# Mutational analysis of a minibinder against a DsbD N-terminal domain protein

The target is a thiol:disulfide interchange protein DsbD N-terminal domain-containing protein from Muribaculaceae.

Target sequence: MIMRKYLYALVMCVCGILPCLGQDDAPIRWQVSVKMTSATQGVAVFKARIAPGWHLYGFNLPAGGPKSTEIDMSQSIGIRFTATLKPDRTPVKVHDSMFDLDLSWWDSDIAFRRPFVVTDAAKAVLKGKISYMGCNDETCSPPKTQSFDKKIGK

Starting binder: NEDEFIKYLLKEGFKKLKDPGQFIEIQFDAMEKLIEYFGGPPLKRGKGYLSYEFKDEKNKKKYKEALKRFLRLFMRGVMELYELKQKLQ

Co-folded model of the target and the binder:
Amino acid sequence: MIMRKYLYALVMCVCGILPCLGQDDAPIRWQVSVKMTSATQGVAVFKARIAPGWHLYGFNLPAGGPKSTEIDMSQSIGIRFTATLKPDRTPVKVHDSMFDLDLSWWDSDIAFRRPFVVTDAAKAVLKGKISYMGCNDETCSPPKTQSFDKKIGK
Amino acid sequence: NEDEFIKYLLKEGFKKLKDPGQFIEIQFDAMEKLIEYFGGPPLKRGKGYLSYEFKDEKNKKKYKEALKRFLRLFMRGVMELYELKQKLQ
């Protein structure tokens, strides 16, 4: 199939020519931070800035659709998460004409929070990756993966 | 016809995915060509806005449906590539 040929060629070209991560004009931009609430307790905070007219796709969407938001914190060390990741606001349920599917998304800035306790202060790091995708009414950004590595404390 | 034109735009778009930074430009190029195909004025691309204006509402509707078909098929191919890349890691 002609599509498979181009997919293979794109994969082969990725290693040496990709643009730098974190371009300033991106319609979805992430800020990862940590808020300590005591000497040993804190909250991981993931803020998505969503450009006007754009939306960020939600969690656990159907197969064949856009890339669901996934915030993978499994590379973290020296902390233990005490609850699941929670968005500050429930995503809007919509019929997305781009994918012809019933999906969910956020269409304005949104933060996600996850509490944790420090188990090893010398090693404590919030580390992982964010996988995500956004569209507006006429275009989409590509599905992207962005790494984060935040030292906790000091 | 319309179907053949969309297949052409998809083929050209996937060729361009080899180049860094072409993802958004492929979509704008398809928009420009579909607007022209349905008799709309040239797409005006500016910082922070897109503009076009169809005189014929029937052709505007056809353009929007054709663009949705293009984007759905294009993004399906992009998602297949993204998932393949994740498996290679």

All structures and outcomes described here are computed predictions that have not been verified by experiment.

## 1. L71->Y + L81->I

For the L71->Y + L81->I variant, we expect weaker binding than for the starting design. In the binder's third helix, L71 rests against target M98, while L81 has no consistent partner. The variant cannot be placed reliably on the target. Crowding by the larger tyrosine is plausible, but the two mutations are not separated, and neither is kept.

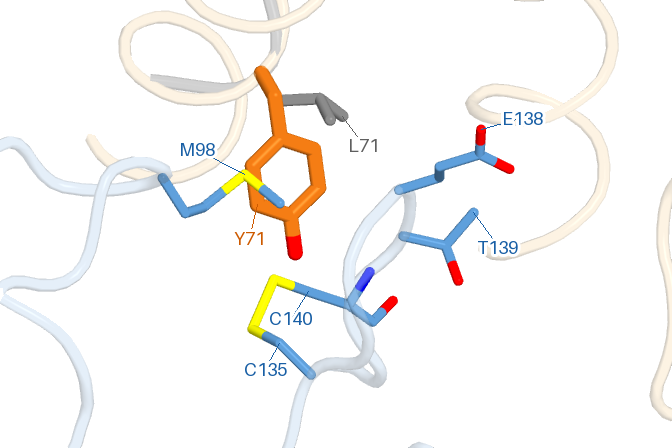
L71->Y laid onto the earlier pose near target M98 and E138, with the old side chain gray, the new one orange and target residues blue. The close-ups each come from a single predicted structure, whose polar contacts are dashed; only those that persist from model to model count as bonds in the text.

## 2. F14->W + R72->V

With F14->W + R72->V in place, predicted binding falls. Binder F14, in the first helix, makes no lasting target contact, whereas R72, in the third, meets target D100. Removing a positive charge beside that aspartate may be costly, although the variant's pose is too uncertain to tell and the tryptophan could also contribute.

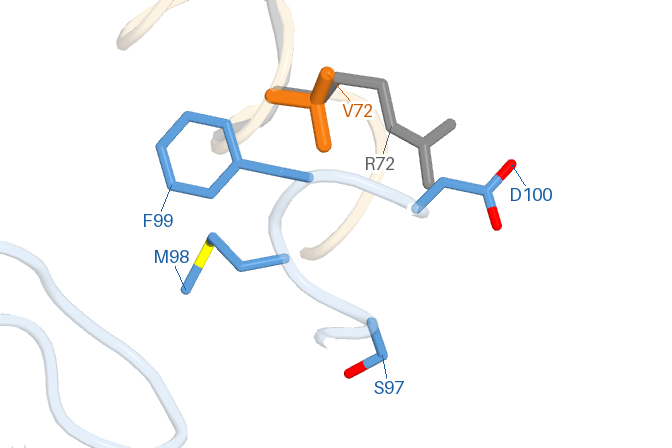
R72->V laid onto the earlier pose, beside target S97 through D100.

## 3. L71->N

If the binder takes on L71->N, its modelled engagement with the target is enhanced. Asparagine retains leucine's contact with target M98 and adds a hydrogen bond to the backbone of target E138, suggesting that a compact polar group suits this site. The pose shifts, bringing binder Y63 and L67 into contact with E138 as well. This variant becomes the working design.

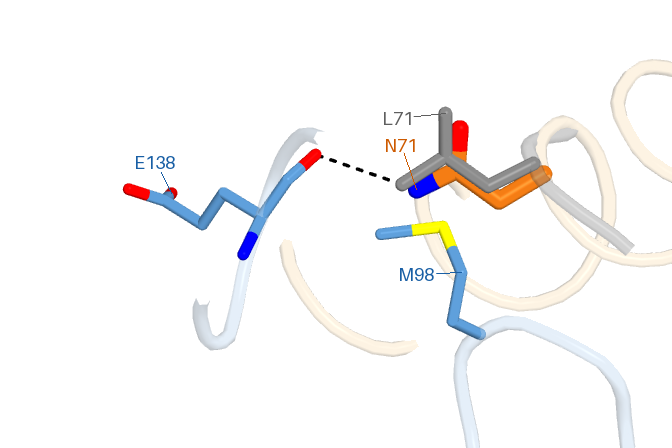
L71->N with target M98 and E138, the old binder laid onto the new pose.

## 4. Y49->Q

For Y49->Q, the prediction is worse binding than the working design's. This binder loop tyrosine only grazes target P19, and glutamine finds no regular partner. The binder also shifts and loses the hydrogen bond from its Y63 to target E138, so the cost may be indirect. Y49 stays.

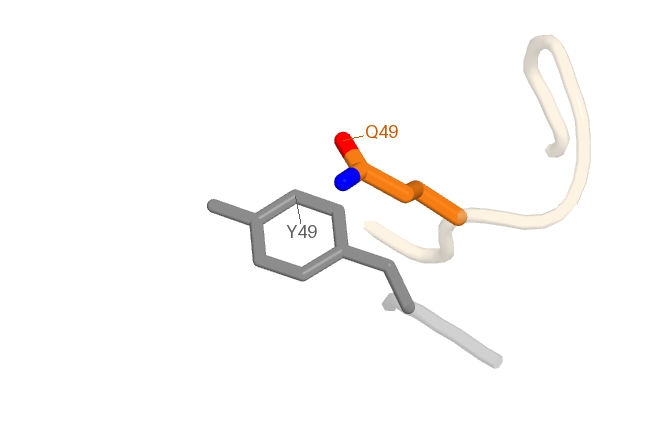
Y49->Q, the old binder laid onto the new pose, with no target residue near enough to draw.

## 5. F28->I + Y52->F

We expect the F28->I + Y52->F variant to bind more weakly than the working design. Binder F28, in the second helix, lies against target T139, while Y52, in the second strand, has no stable contact at this stage. No dependable pose emerges, leaving it unclear whether the lost ring or the lost hydroxyl matters more.

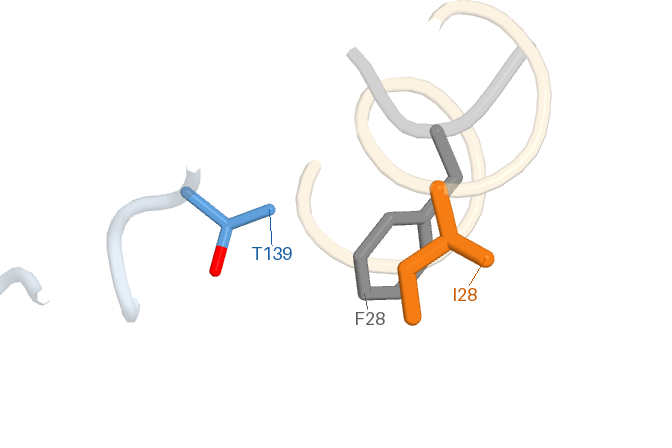
F28->I beside target T139.

## 6. G21->D

With G21->D in place, predicted binding rises sharply. Glycine in the binder's second helix makes no sustained contact, and aspartate merely brushes target P142. The pose shifts, with binder R76 reaching target L101 and binder M79 leaving target P143. These contacts hardly explain so large a gain, which might partly reflect a less flexible helix. D21 is carried forward.

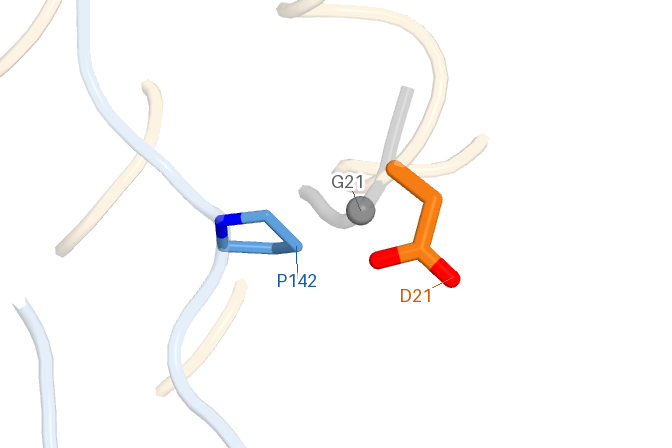
G21->D beside target P142.

## 7. G48->Y

Introducing G48->Y is predicted to enhance engagement. The binder's loop glycine only skims target C20 and D25. Tyrosine reaches target A26, P27, W54 and S141 and hydrogen-bonds to K144. The broad ring appears to add enough contact to outweigh a lost hydrogen bond between binder Q27 and the target's C140 backbone. Y48 joins the working design.

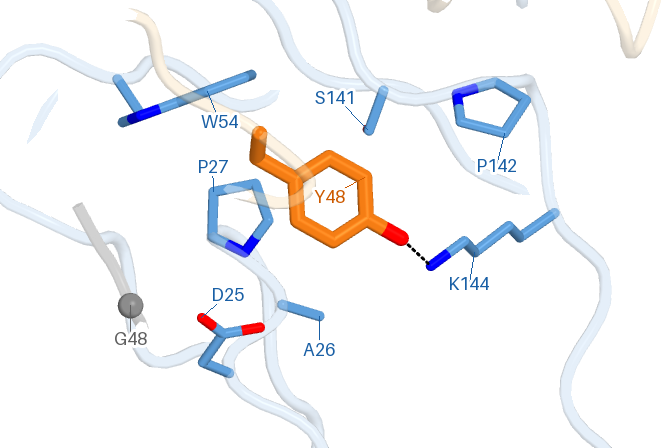
G48->Y among target A26, P27, W54, S141 and K144, the old binder laid onto the new pose.

## 8. M79->V

For M79->V, the prediction is far worse binding. At this third-helix position of the binder, both methionine and valine touch target P66, F99 and M133, and binder Y82 even gains contacts. The contacts therefore do not account for the drop, and M79 is retained.

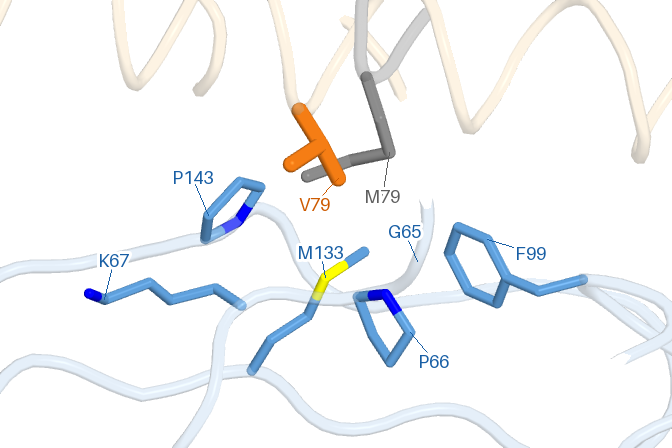
M79->V facing target P66, F99 and M133.

## 9. Y48->H

For the Y48->H variant, we expect binding on par with the working design's. The smaller ring keeps only target P27 among tyrosine's partners, while binder Q27 regains its hydrogen bond to the target's C140 backbone. These changes may offset each other. The working design keeps tyrosine.

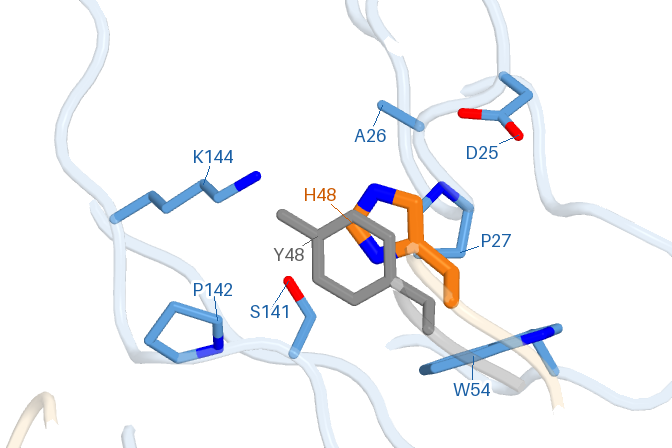
Y48->H near target P27, W54 and K144.

## 10. F23->S

With F23->S in place, computed binding rises. Phenylalanine in the binder's second helix presses against target C140 and P142, which serine scarcely reaches. Binder Q27 trades hydrogen bonds with target E138 and T139 for one to the C140 backbone, and binder R72 gains one to the backbone of target S97. Removing bulk may let these neighbours settle more favorably. S23 is adopted.

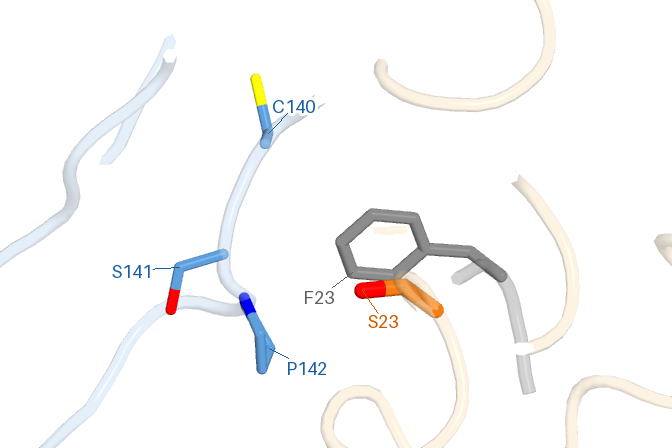
F23->S beside target C140, S141 and P142.

## 11. M79->Y

If the binder takes on M79->Y, its modelled engagement is severely impaired. Methionine now touches target P66, K67, M133 and P143, whereas tyrosine keeps only K67 and P143. The large, rigid ring probably fits poorly against the nonpolar patch formed by P66 and M133.

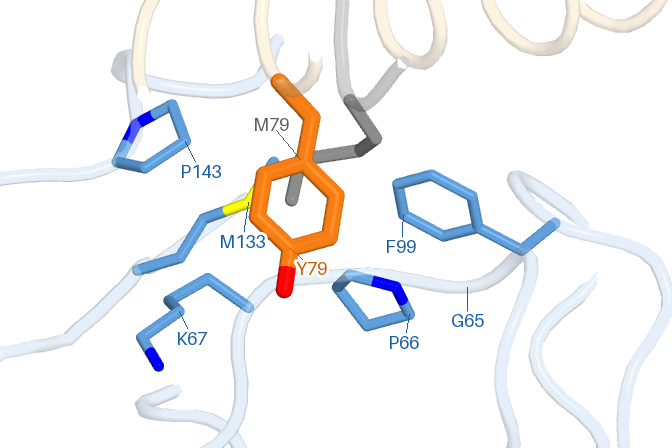
M79->Y among target P66, K67, M133 and P143.

## 12. R72->K + M79->V

For R72->K + M79->V, the prediction is essentially no difference. Lysine preserves the salt bridge to target D100 but loses arginine's hydrogen bond to the S97 backbone. Valine holds target P66 and M133 while releasing K67 and P143. New hydrogen bonds from binder R76 and Y82, to the target's G64 backbone and T145 respectively, may compensate. The pair is not adopted.

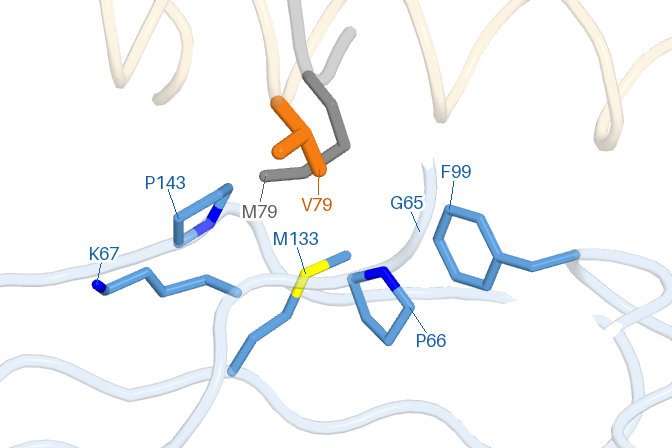
M79->V near target P66 and M133.

## 13. Y63->N

We expect the Y63->N variant to bind far more weakly than the working design. Binder Y63, in the third helix, makes only glancing contact with target E138, yet its replacement leaves no trustworthy pose. So light a contact cannot readily explain the loss; the ring may instead support the binder's own structure.

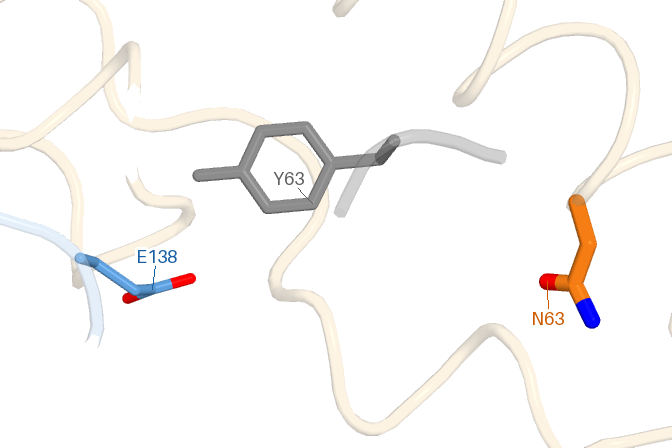
Y63->N laid onto the earlier pose, near target E138.

## 14. Q27->I + R72->V

With Q27->I + R72->V in place, predicted binding falls. Isoleucine in the binder's second helix still meets target T139, but its side chain cannot hydrogen-bond to the C140 backbone. Valine stays beside target D100 without the salt bridge or the bond to S97. The lost polar interactions are a likely cause, though neither mutation is tested alone.

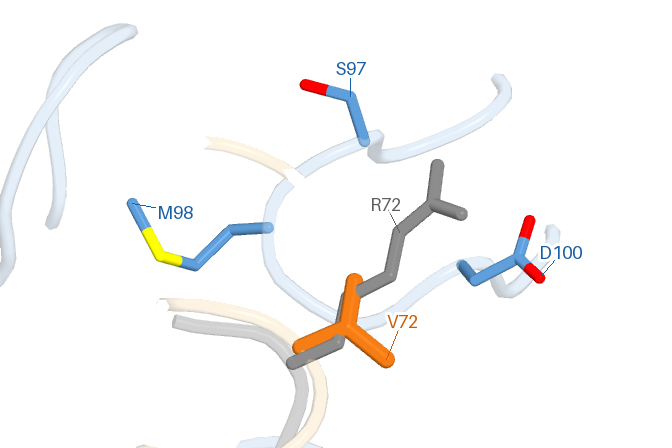
R72->V beside target S97, M98 and D100.

## 15. N71->R + G77->V

Introducing N71->R + G77->V is predicted to impair engagement. Arginine still touches target M98, but its hydrogen bond goes to the backbone of N136 instead of E138. The pose shifts, and binder Q27 and F28 leave target T139 for P142. The longer side chain may displace the binder, although a contribution from binder position 77, which has no steady contact before or after, cannot be excluded.

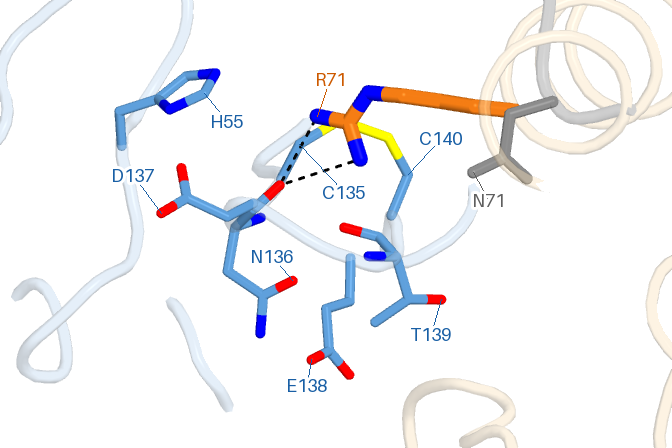
N71->R near target N136, E138 and T139.

## 16. Y63->K

For Y63->K, the prediction is far worse binding. Although its charge could complement target E138, lysine forms no lasting contact in place of tyrosine's faint one. The binder moves, its Q27 and F28 lose target T139, and the hydrogen bond to target C140 disappears. As with asparagine, the result suggests a supporting role for the ring.

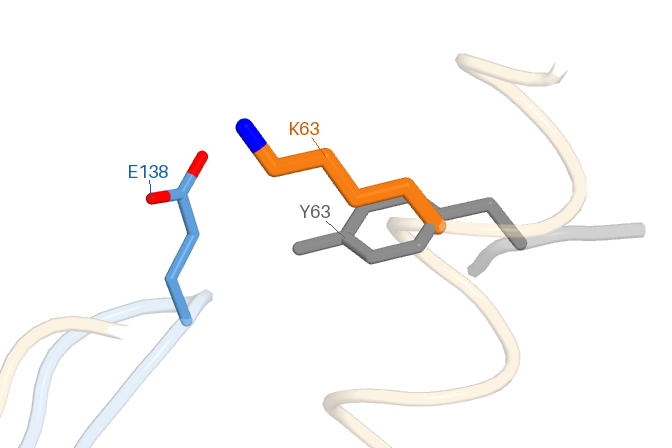
Y63->K near target E138.

## 17. M79->Q

For the M79->Q variant, we expect weaker binding than the working design's. Glutamine resembles methionine in length but keeps only target P66, losing K67, M133 and P143. Its polar amide is presumably a poor match for this largely nonpolar surface.

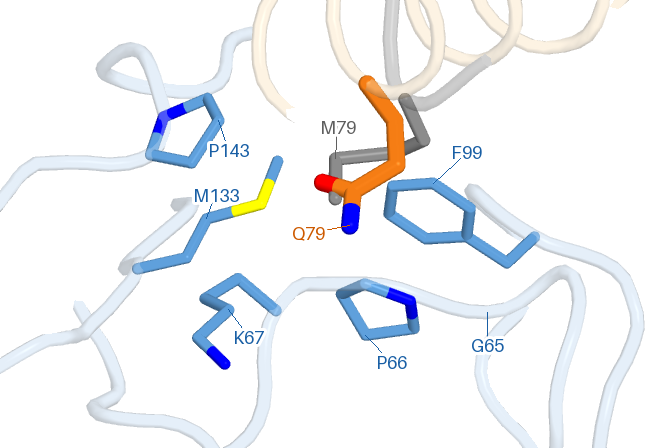
M79->Q facing target P66, K67, M133 and P143.

## 18. P41->K + M79->V

With P41->K + M79->V in place, predicted binding rises, and both mutations are kept. Position 41, in the binder's first strand, has no regular target contact as either residue. Valine gives up target K67 and P143 and sits against P66, F99 and M133. Binder D21 gains a salt bridge to target K144, binder V78 reaches target P143, and binder Y82 hydrogen-bonds to target S131. Since valine alone fares badly in an earlier background and K41 is never isolated, the gain belongs to the pair.

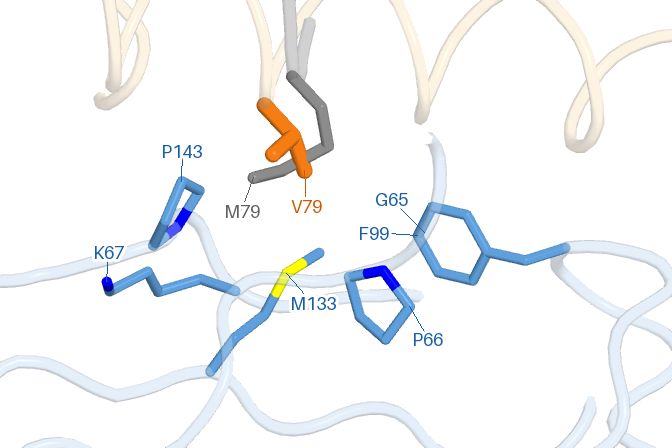
M79->V with target P66, F99, M133 and P143.

## What the predictions favor

Variant 18 is the best design overall and is predicted to bind far better than the start. It carries G21->D + F23->S + P41->K + G48->Y + L71->N + M79->V.

Final binder: NEDEFIKYLLKEGFKKLKDPDQSIEIQFDAMEKLIEYFGGKPLKRGKYYLSYEFKDEKNKKKYKEALKRFNRLFMRGVVELYELKQKLQ

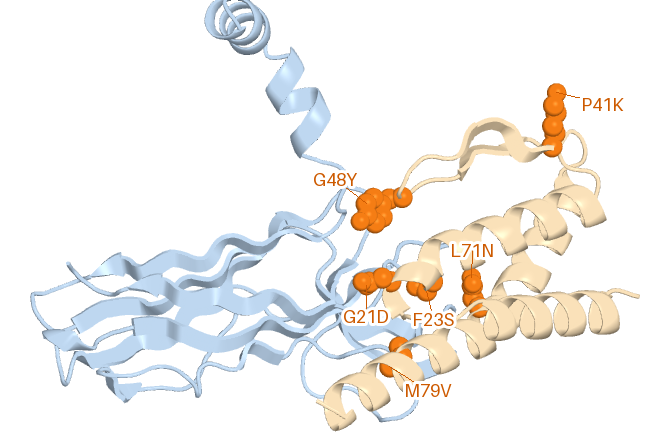
The final complex, with the target pale blue, the binder pale orange and side chains that differ from the start as orange spheres.

The predictions favor a binder that holds the target's E138 to P143 loop with well-placed polar groups. Binder Q27 and N71 offer amides to the backbone of target C140 and E138, while binder I24 and F28 cover target T139, and binder Y52 and L67 meet target E138. Nearby on the binder, aspartate is preferred to glycine at 21, serine to phenylalanine at 23, and a ring, tyrosine or histidine, to glycine at 48.

Along the binder's third helix, the favored arrangement has a positive charge at 72 facing target D100, nonpolar M75 against target F99 and C140, and Y82 hydrogen-bonding to target S131 and T145. Binder position 79 suits a nonpolar side chain against target P66 and M133: methionine, or valine in some sequence contexts.

The predictions argue against tyrosine or glutamine at 79 and against replacing binder Y49 or, especially, Y63, despite their slight target contacts. Less firmly, because the evidence comes from paired mutations, they also disfavor bulky residues at 71 and the loss of polar groups at 27 and 72.